# Redesigning a minibinder against a DUF3168 protein

The target was a DUF3168 domain-containing protein from *Ligilactobacillus salivarius*.

Target sequence: METPFLIIYKGIIKQLRANEGLKDIQIKTPSQDFKKLPVIIMQLINGVPEKIVKNARVYDYEFQFDVVTDKDNLVRGLEIAYQLMDILRNLNIDEYQIALLDDINLSSFIDSSTTQILNRQVLDVRFQIIEENII

Starting binder sequence: MSRRRRSRAEVERLLREVRRAFVREANRLMEVVLERGFDDEDDPEQVEAVREFEAAARELWEVSQELRRQLQ

Predicted complex (target, then binder):
Amino acid sequence: METPFLIIYKGIIKQLRANEGLKDIQIKTPSQDFKKLPVIIMQLINGVPEKIVKNARVYDYEFQFDVVTDKDNLVRGLEIAYQLMDILRNLNIDEYQIALLDDINLSSFIDSSTTQILNRQVLDVRFQIIEENII
Amino acid sequence: MSRRRRSRAEVERLLREVRRAFVREANRLMEVVLERGFDDEDDPEQVEAVREFEAAARELWEVSQELRRQLQ
């Protein structure tokens, strides 16, 4: 039996790429280099392989999205972050019941850890995915 | 049924380690999928990465279920 992680991950990426406001923004992992801003950095920060609760398989995935813009583009970064929040709140991936476990947490700050000053909008999103045992 | 041999604290610590391993494997898969071309499901490196992830996830699930039984 196949864990739904990849399906959920690809489903999220497809919906971001289909969104008119986000389709031209590169999506990267934290380990990948990026040369162009804005960028969305996506990673899994918490999750369980699977848990069985009564008659269902339950998955708990917590993703972090980091929207990065240059110092002069805070408003653009916030716009991207709110569009992303809207997509994540309305995430629909066939075959799965998906719920947010918590309100999406948005943290906004300036990153001056390098010579380049960046605006970061960090979203923590925790999904519960429910899959019933049918077989 | 095997008798419990670990303290609750040790089981909870091991469960946290299982979750960290899952997160590492998931992020590794995400990197490969994004790097190799999201829609190219026939790419040999992507196919192998998916196979490796699914095998690791099954093993981690089995370990987590055994650990949870020790808490009962």

All structures and effects on binding described here were computed by a prediction model, so they are plausible estimates and not measurements.

## Round 1: R58->Q

The substitution R58->Q in helix 2 left predicted affinity about the same. The arginine had only grazed target M1, and glutamine found no lasting partner, so little seemed at stake. The starting design remained the parent.

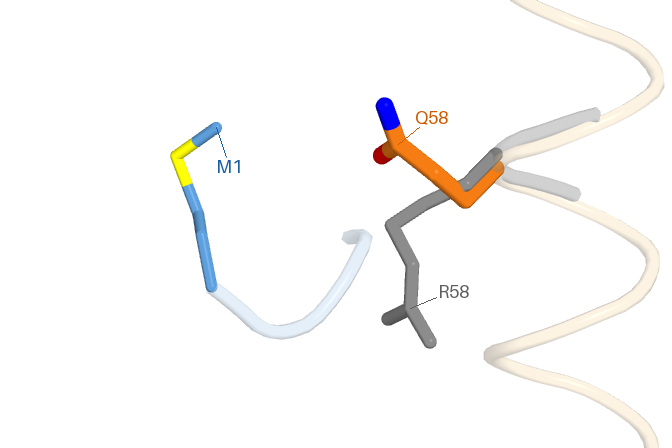
R58->Q beside target M1, with the old side chain gray, the new one orange and the target blue. These views use one predicted model apiece and draw its polar contacts as dashes; the text goes by what most predictions agree on, which may be fewer bonds.

## Round 2: N27->Y

N27->Y in helix 1 was predicted to weaken binding greatly. Asparagine had rested against target L44 and hydrogen-bonded to its backbone. Tyrosine kept that bond and reached target T29, P30 and Q43, but binder F22, V23 and M30 lost contact with target P49, I45 and Q43, respectively. The bulky ring probably disturbed how the helix sat.

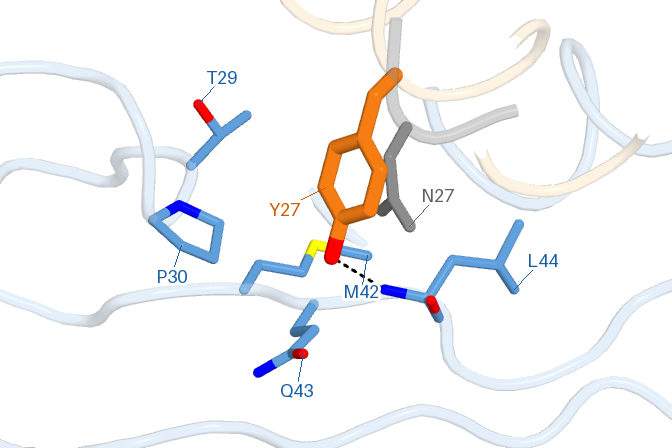
N27->Y among target T29, P30, Q43 and L44.

## Round 3: R69->E

With R69->E in helix 2, the design ranked level with the parent. Neither side chain engaged the target, and a lost contact between binder L60 and target P49 carried no evident cost.

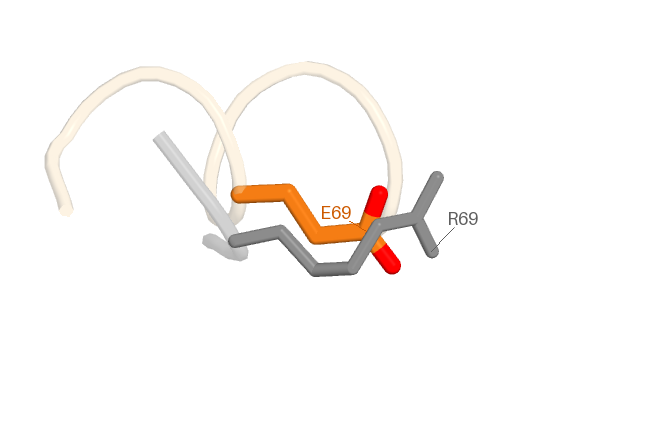
R69->E, with no target residue close enough to draw.

## Round 4: A26->S/M30->L/E31->N

The helix 1 combination A26->S/M30->L/E31->N ranked far worse. S26 stayed against target F5 and added a hydrogen bond from its backbone to target Y9. N31 kept the hydrogen bond to target S31 and added others to T29 and Q32. L30, however, gave up methionine's contacts with target F5 and Q43 while picking up T29. The extra polar bonds may have failed to offset poorer packing, though this round could not single out one substitution.

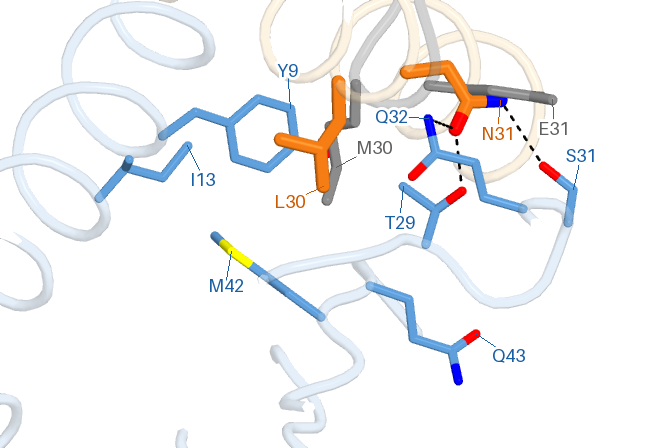
M30->L/E31->N with target Y9, T29, S31, Q32, M42 and Q43.

## Round 5: F38->L

Predicted affinity increased with F38->L, in the binder's loop. Phenylalanine had lain along K10, I13, K14 and R17 of a target helix. Leucine let go of R17 but held the rest, and its backbone hydrogen-bonded to target K10. Next door, binder D39 gained a salt bridge to target K14, suggesting a better-seated loop. This design became the parent.

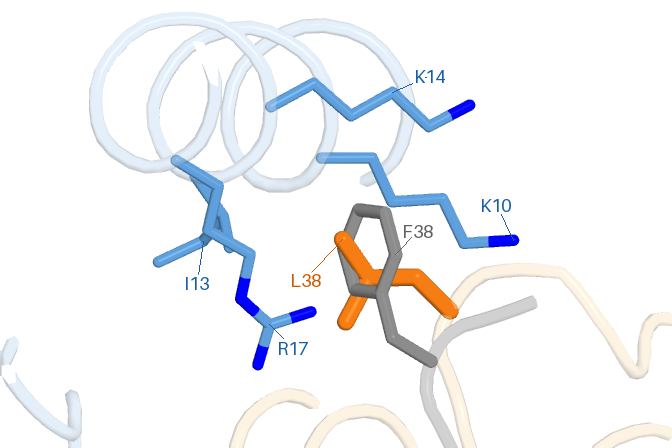
F38->L against target K10, I13, K14 and R17.

## Round 6: E10->Q

E10->Q made no appreciable difference to predicted binding. This helix 1 position formed no stable contact with the target, whether charged or neutral.

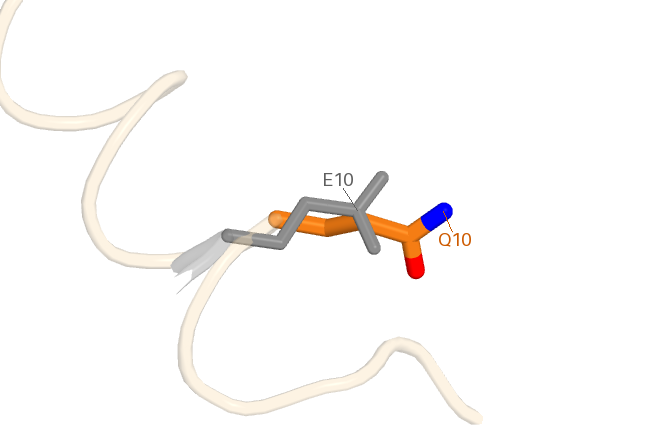
E10->Q, with no target residue within drawing range.

## Round 7: L38->W

The loop substitution L38->W ranked about the same as the parent, so leucine stayed. Tryptophan reached target R17 and kept the backbone hydrogen bond to target K10, although binder D39 lost its salt bridge. Since a large ring was tolerated, leucine's advantage over phenylalanine was probably not simply its size. The backbone bond shared by leucine and tryptophan fitted the results better.

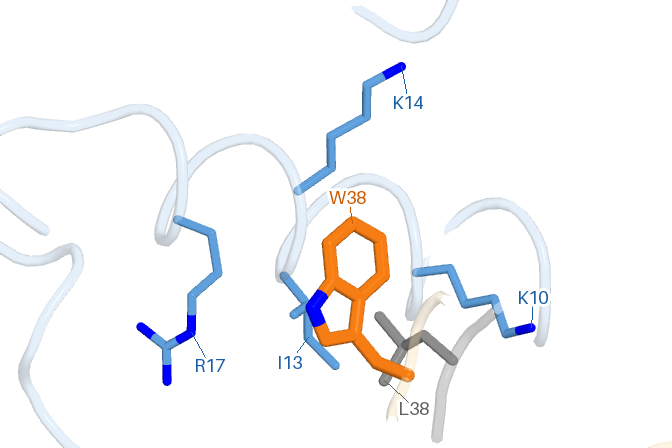
L38->W alongside target K10, I13, K14 and R17.

## Round 8: N27->V

After N27->V, predicted affinity was much lower. Valine, lacking a polar group, lost the hydrogen bond to the backbone of target L44 and made no lasting contact, while binder M30 slipped away from target M42 and F63. Together with the tyrosine result, this suggested that the site needed both hydrogen bonding and a compact shape.

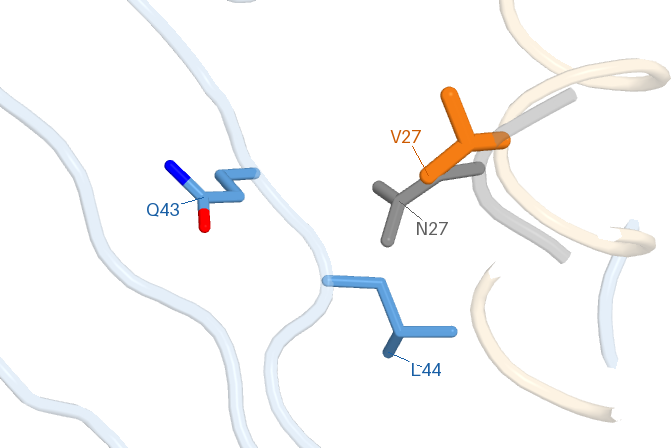
N27->V beside target Q43 and L44.

## Round 9: E41->Y

E41->Y in the loop was expected to hurt binding. Glutamate had formed a salt bridge with target K10, despite lying near the like-charged target E2. Tyrosine engaged neither, so the lost attraction probably outweighed any relief from repulsion.

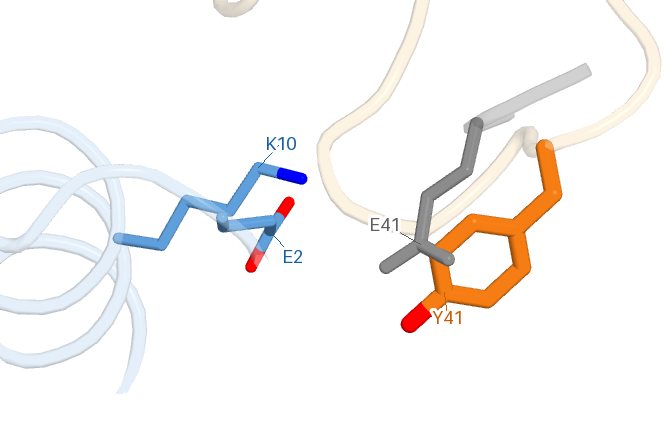
E41->Y near target E2 and K10.

## Round 10: M30->L

On its own, M30->L sharply decreased predicted affinity. Methionine had nestled among target F5, Y9, M42, Q43 and F63. Leucine retained Y9 and M42 and added T29, but lost the others, and the binder's loop lost its hydrogen bond to target K10 and salt bridge to K14. The shorter, branched side chain apparently could not fill this largely hydrophobic site. It may also have accounted for much of round 4's decline.

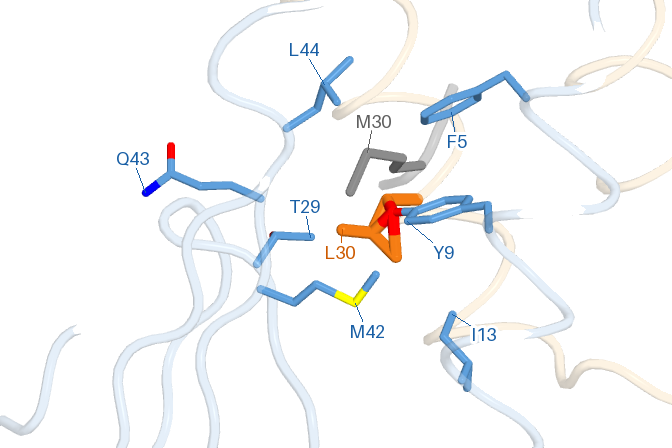
M30->L among target F5, Y9, T29, M42 and Q43.

## Round 11: V23->I

V23->I in helix 1 was predicted to be roughly neutral. Valine had touched L44, I45 and N46 on a target strand. Isoleucine kept L44 and N46, and its extra carbon found no new partner.

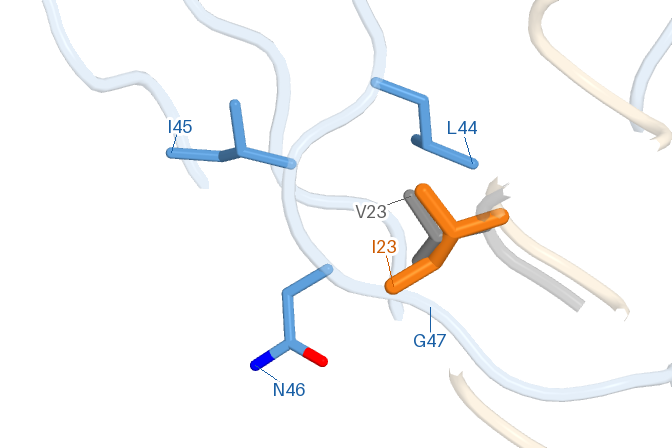
V23->I next to target L44, I45, N46 and G47.

## Round 12: A9->E

The ranking hardly moved with A9->E. Neither alanine nor glutamate engaged the target from this early part of helix 1.

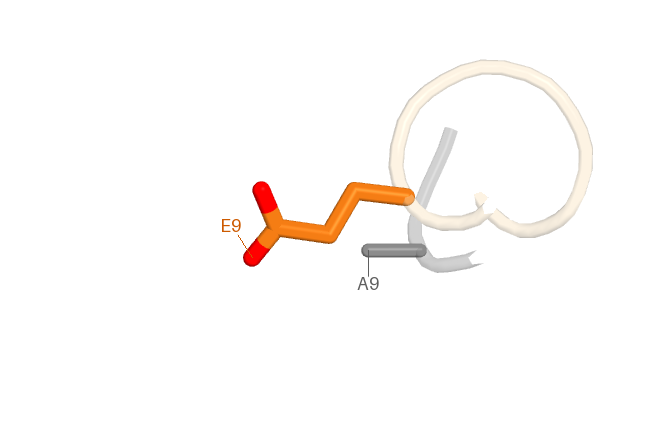
A9->E, with no target residue near enough to show.

## Round 13: V33->D/E35->L/E41->S

Together, V33->D/E35->L/E41->S were predicted to weaken binding. In helix 1, V33 had fitted against target L6, Y9 and K10, whereas aspartate held only Y9, adding a hydrogen bond to it. L35 leaned more fully on target Q32 than glutamate had, and S41 in the loop lost the salt bridge to target K10. Either that loss or the charge placed in a greasy patch could have been responsible.

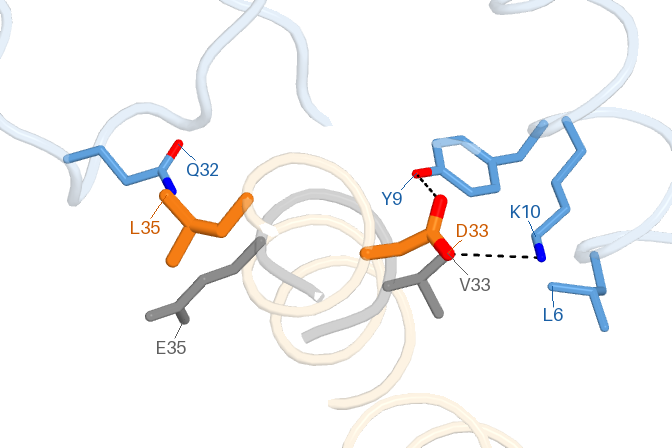
V33->D/E35->L with target L6, Y9, K10 and Q32.

## Round 14: L60->D

L60->D in helix 2 was predicted to strengthen binding and was carried forward. Leucine had only brushed target P49, while aspartate settled against it. Binder R19 gained a hydrogen bond to the backbone of target G47, and binder L29 and L34 gained contacts with target F5 and I13, although binder F22 lost target V48 and Y61. Aspartate is no obvious partner for proline, so the benefit may have come from these wider adjustments.

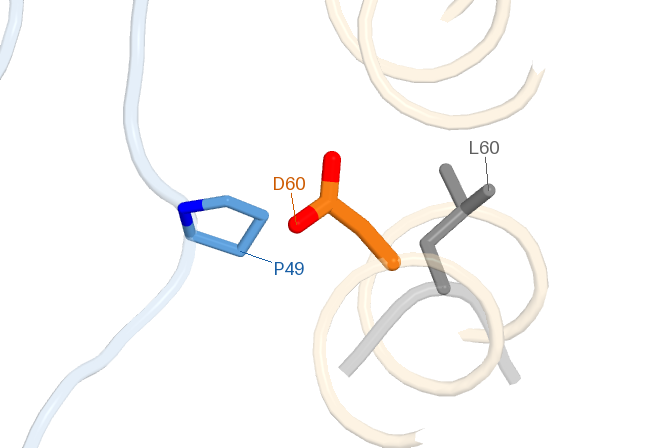
L60->D beside target P49.

## Round 15: Q46->V

Predicted affinity held steady with Q46->V. Neither the polar nor the hydrophobic side chain found a target partner from this helix 2 position.

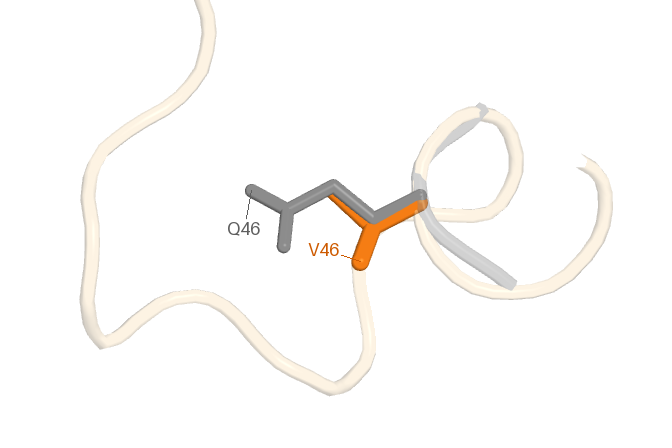
Q46->V, with no target residue close enough to appear.

## Round 16: E41->D

E41->D ranked on a par with the parent and was not kept. In this parent, E41 no longer bridged to target K10. Aspartate restored the salt bridge but remained near target E2, and the regained contact brought no clear benefit.

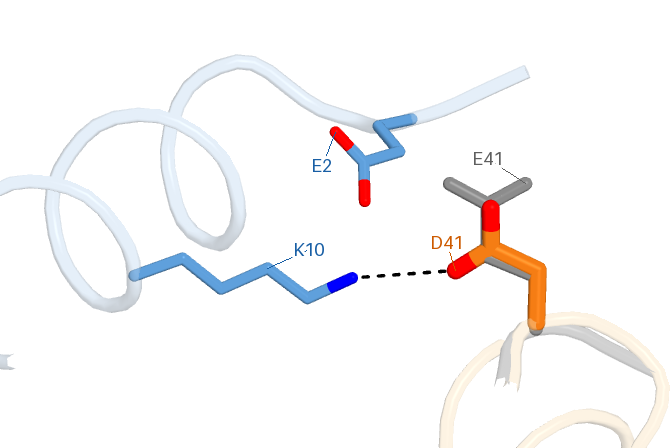
E41->D near target E2 and K10.

## Round 17: E41->D/W61->I/R68->D

Predicted affinity was higher with E41->D/W61->I/R68->D, which became the parent. D41 again bridged to target K10. In helix 2, I61 lay against target E50 as tryptophan had, and position 68 traded a glancing contact with target I52 for one with K51, whose positive charge might favor aspartate. Since E41->D alone had been neutral, one or both helix 2 substitutions probably contributed, but the contacts did not clearly explain the gain.

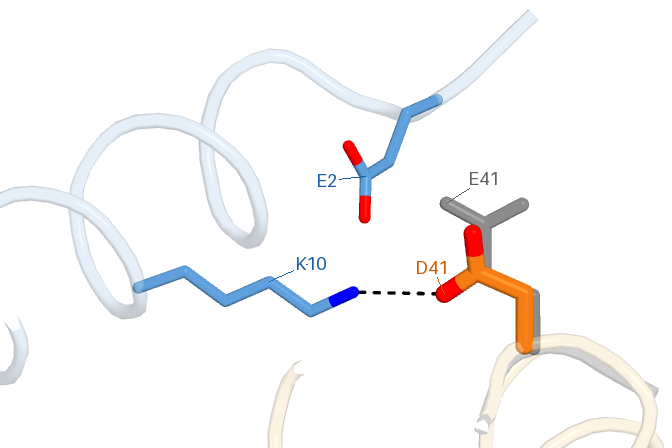
E41->D from this round, with target E2 and K10.

## Round 18: E35->D

E35->D in helix 1 was expected neither to help nor to hurt, and the parent was retained. Both acidic side chains merely skimmed target Q32.

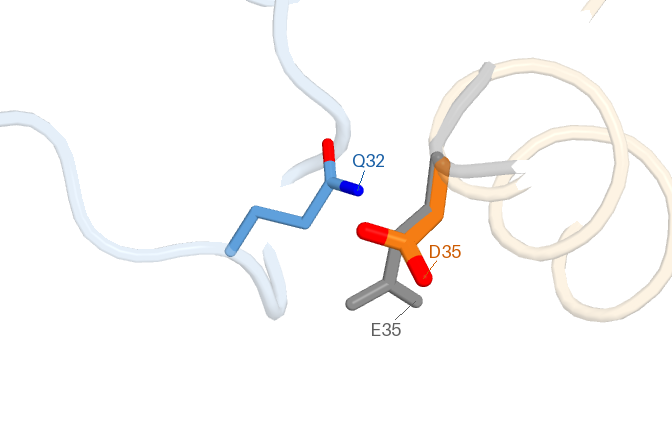
E35->D beside target Q32.

## The final design and what the target wants

The best design came from round 17. It carried F38->L/E41->D/L60->D/W61->I/R68->D and ranked far better than the start, with a confidently predicted interface.

Final binder sequence: MSRRRRSRAEVERLLREVRRAFVREANRLMEVVLERGLDDDDDPEQVEAVREFEAAAREDIEVSQELDRQLQ

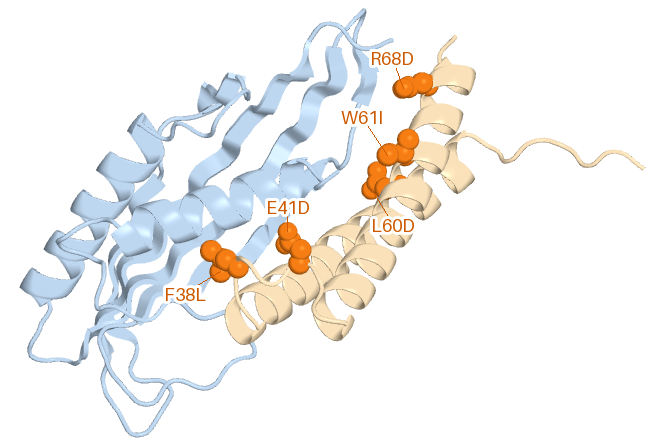
The final complex, with the target pale blue, the binder pale orange and side chains that differ from the start as orange spheres.

The predictions favored an interface built on binder helix 1, with a compact N27 hydrogen-bonding to the backbone of target L44 and a flexible M30 reaching among target F5, Y9, M42 and F63. Hydrophobic binder residues F22, V23, L29, V33 and L34 surrounded them.

In the binder's loop, the predictions favored leucine or tryptophan at 38 against the target helix, and an acidic residue at 41 near target K10. In helix 2, they preferred aspartate to leucine at 60, beside target P49, while I61 and D68 were supported only in combination with D41.

The changes to avoid, by these predictions, were a bulky or nonpolar residue at binder position 27, leucine at 30 and removal of the charge at 41. Single substitutions away from the interface made little difference.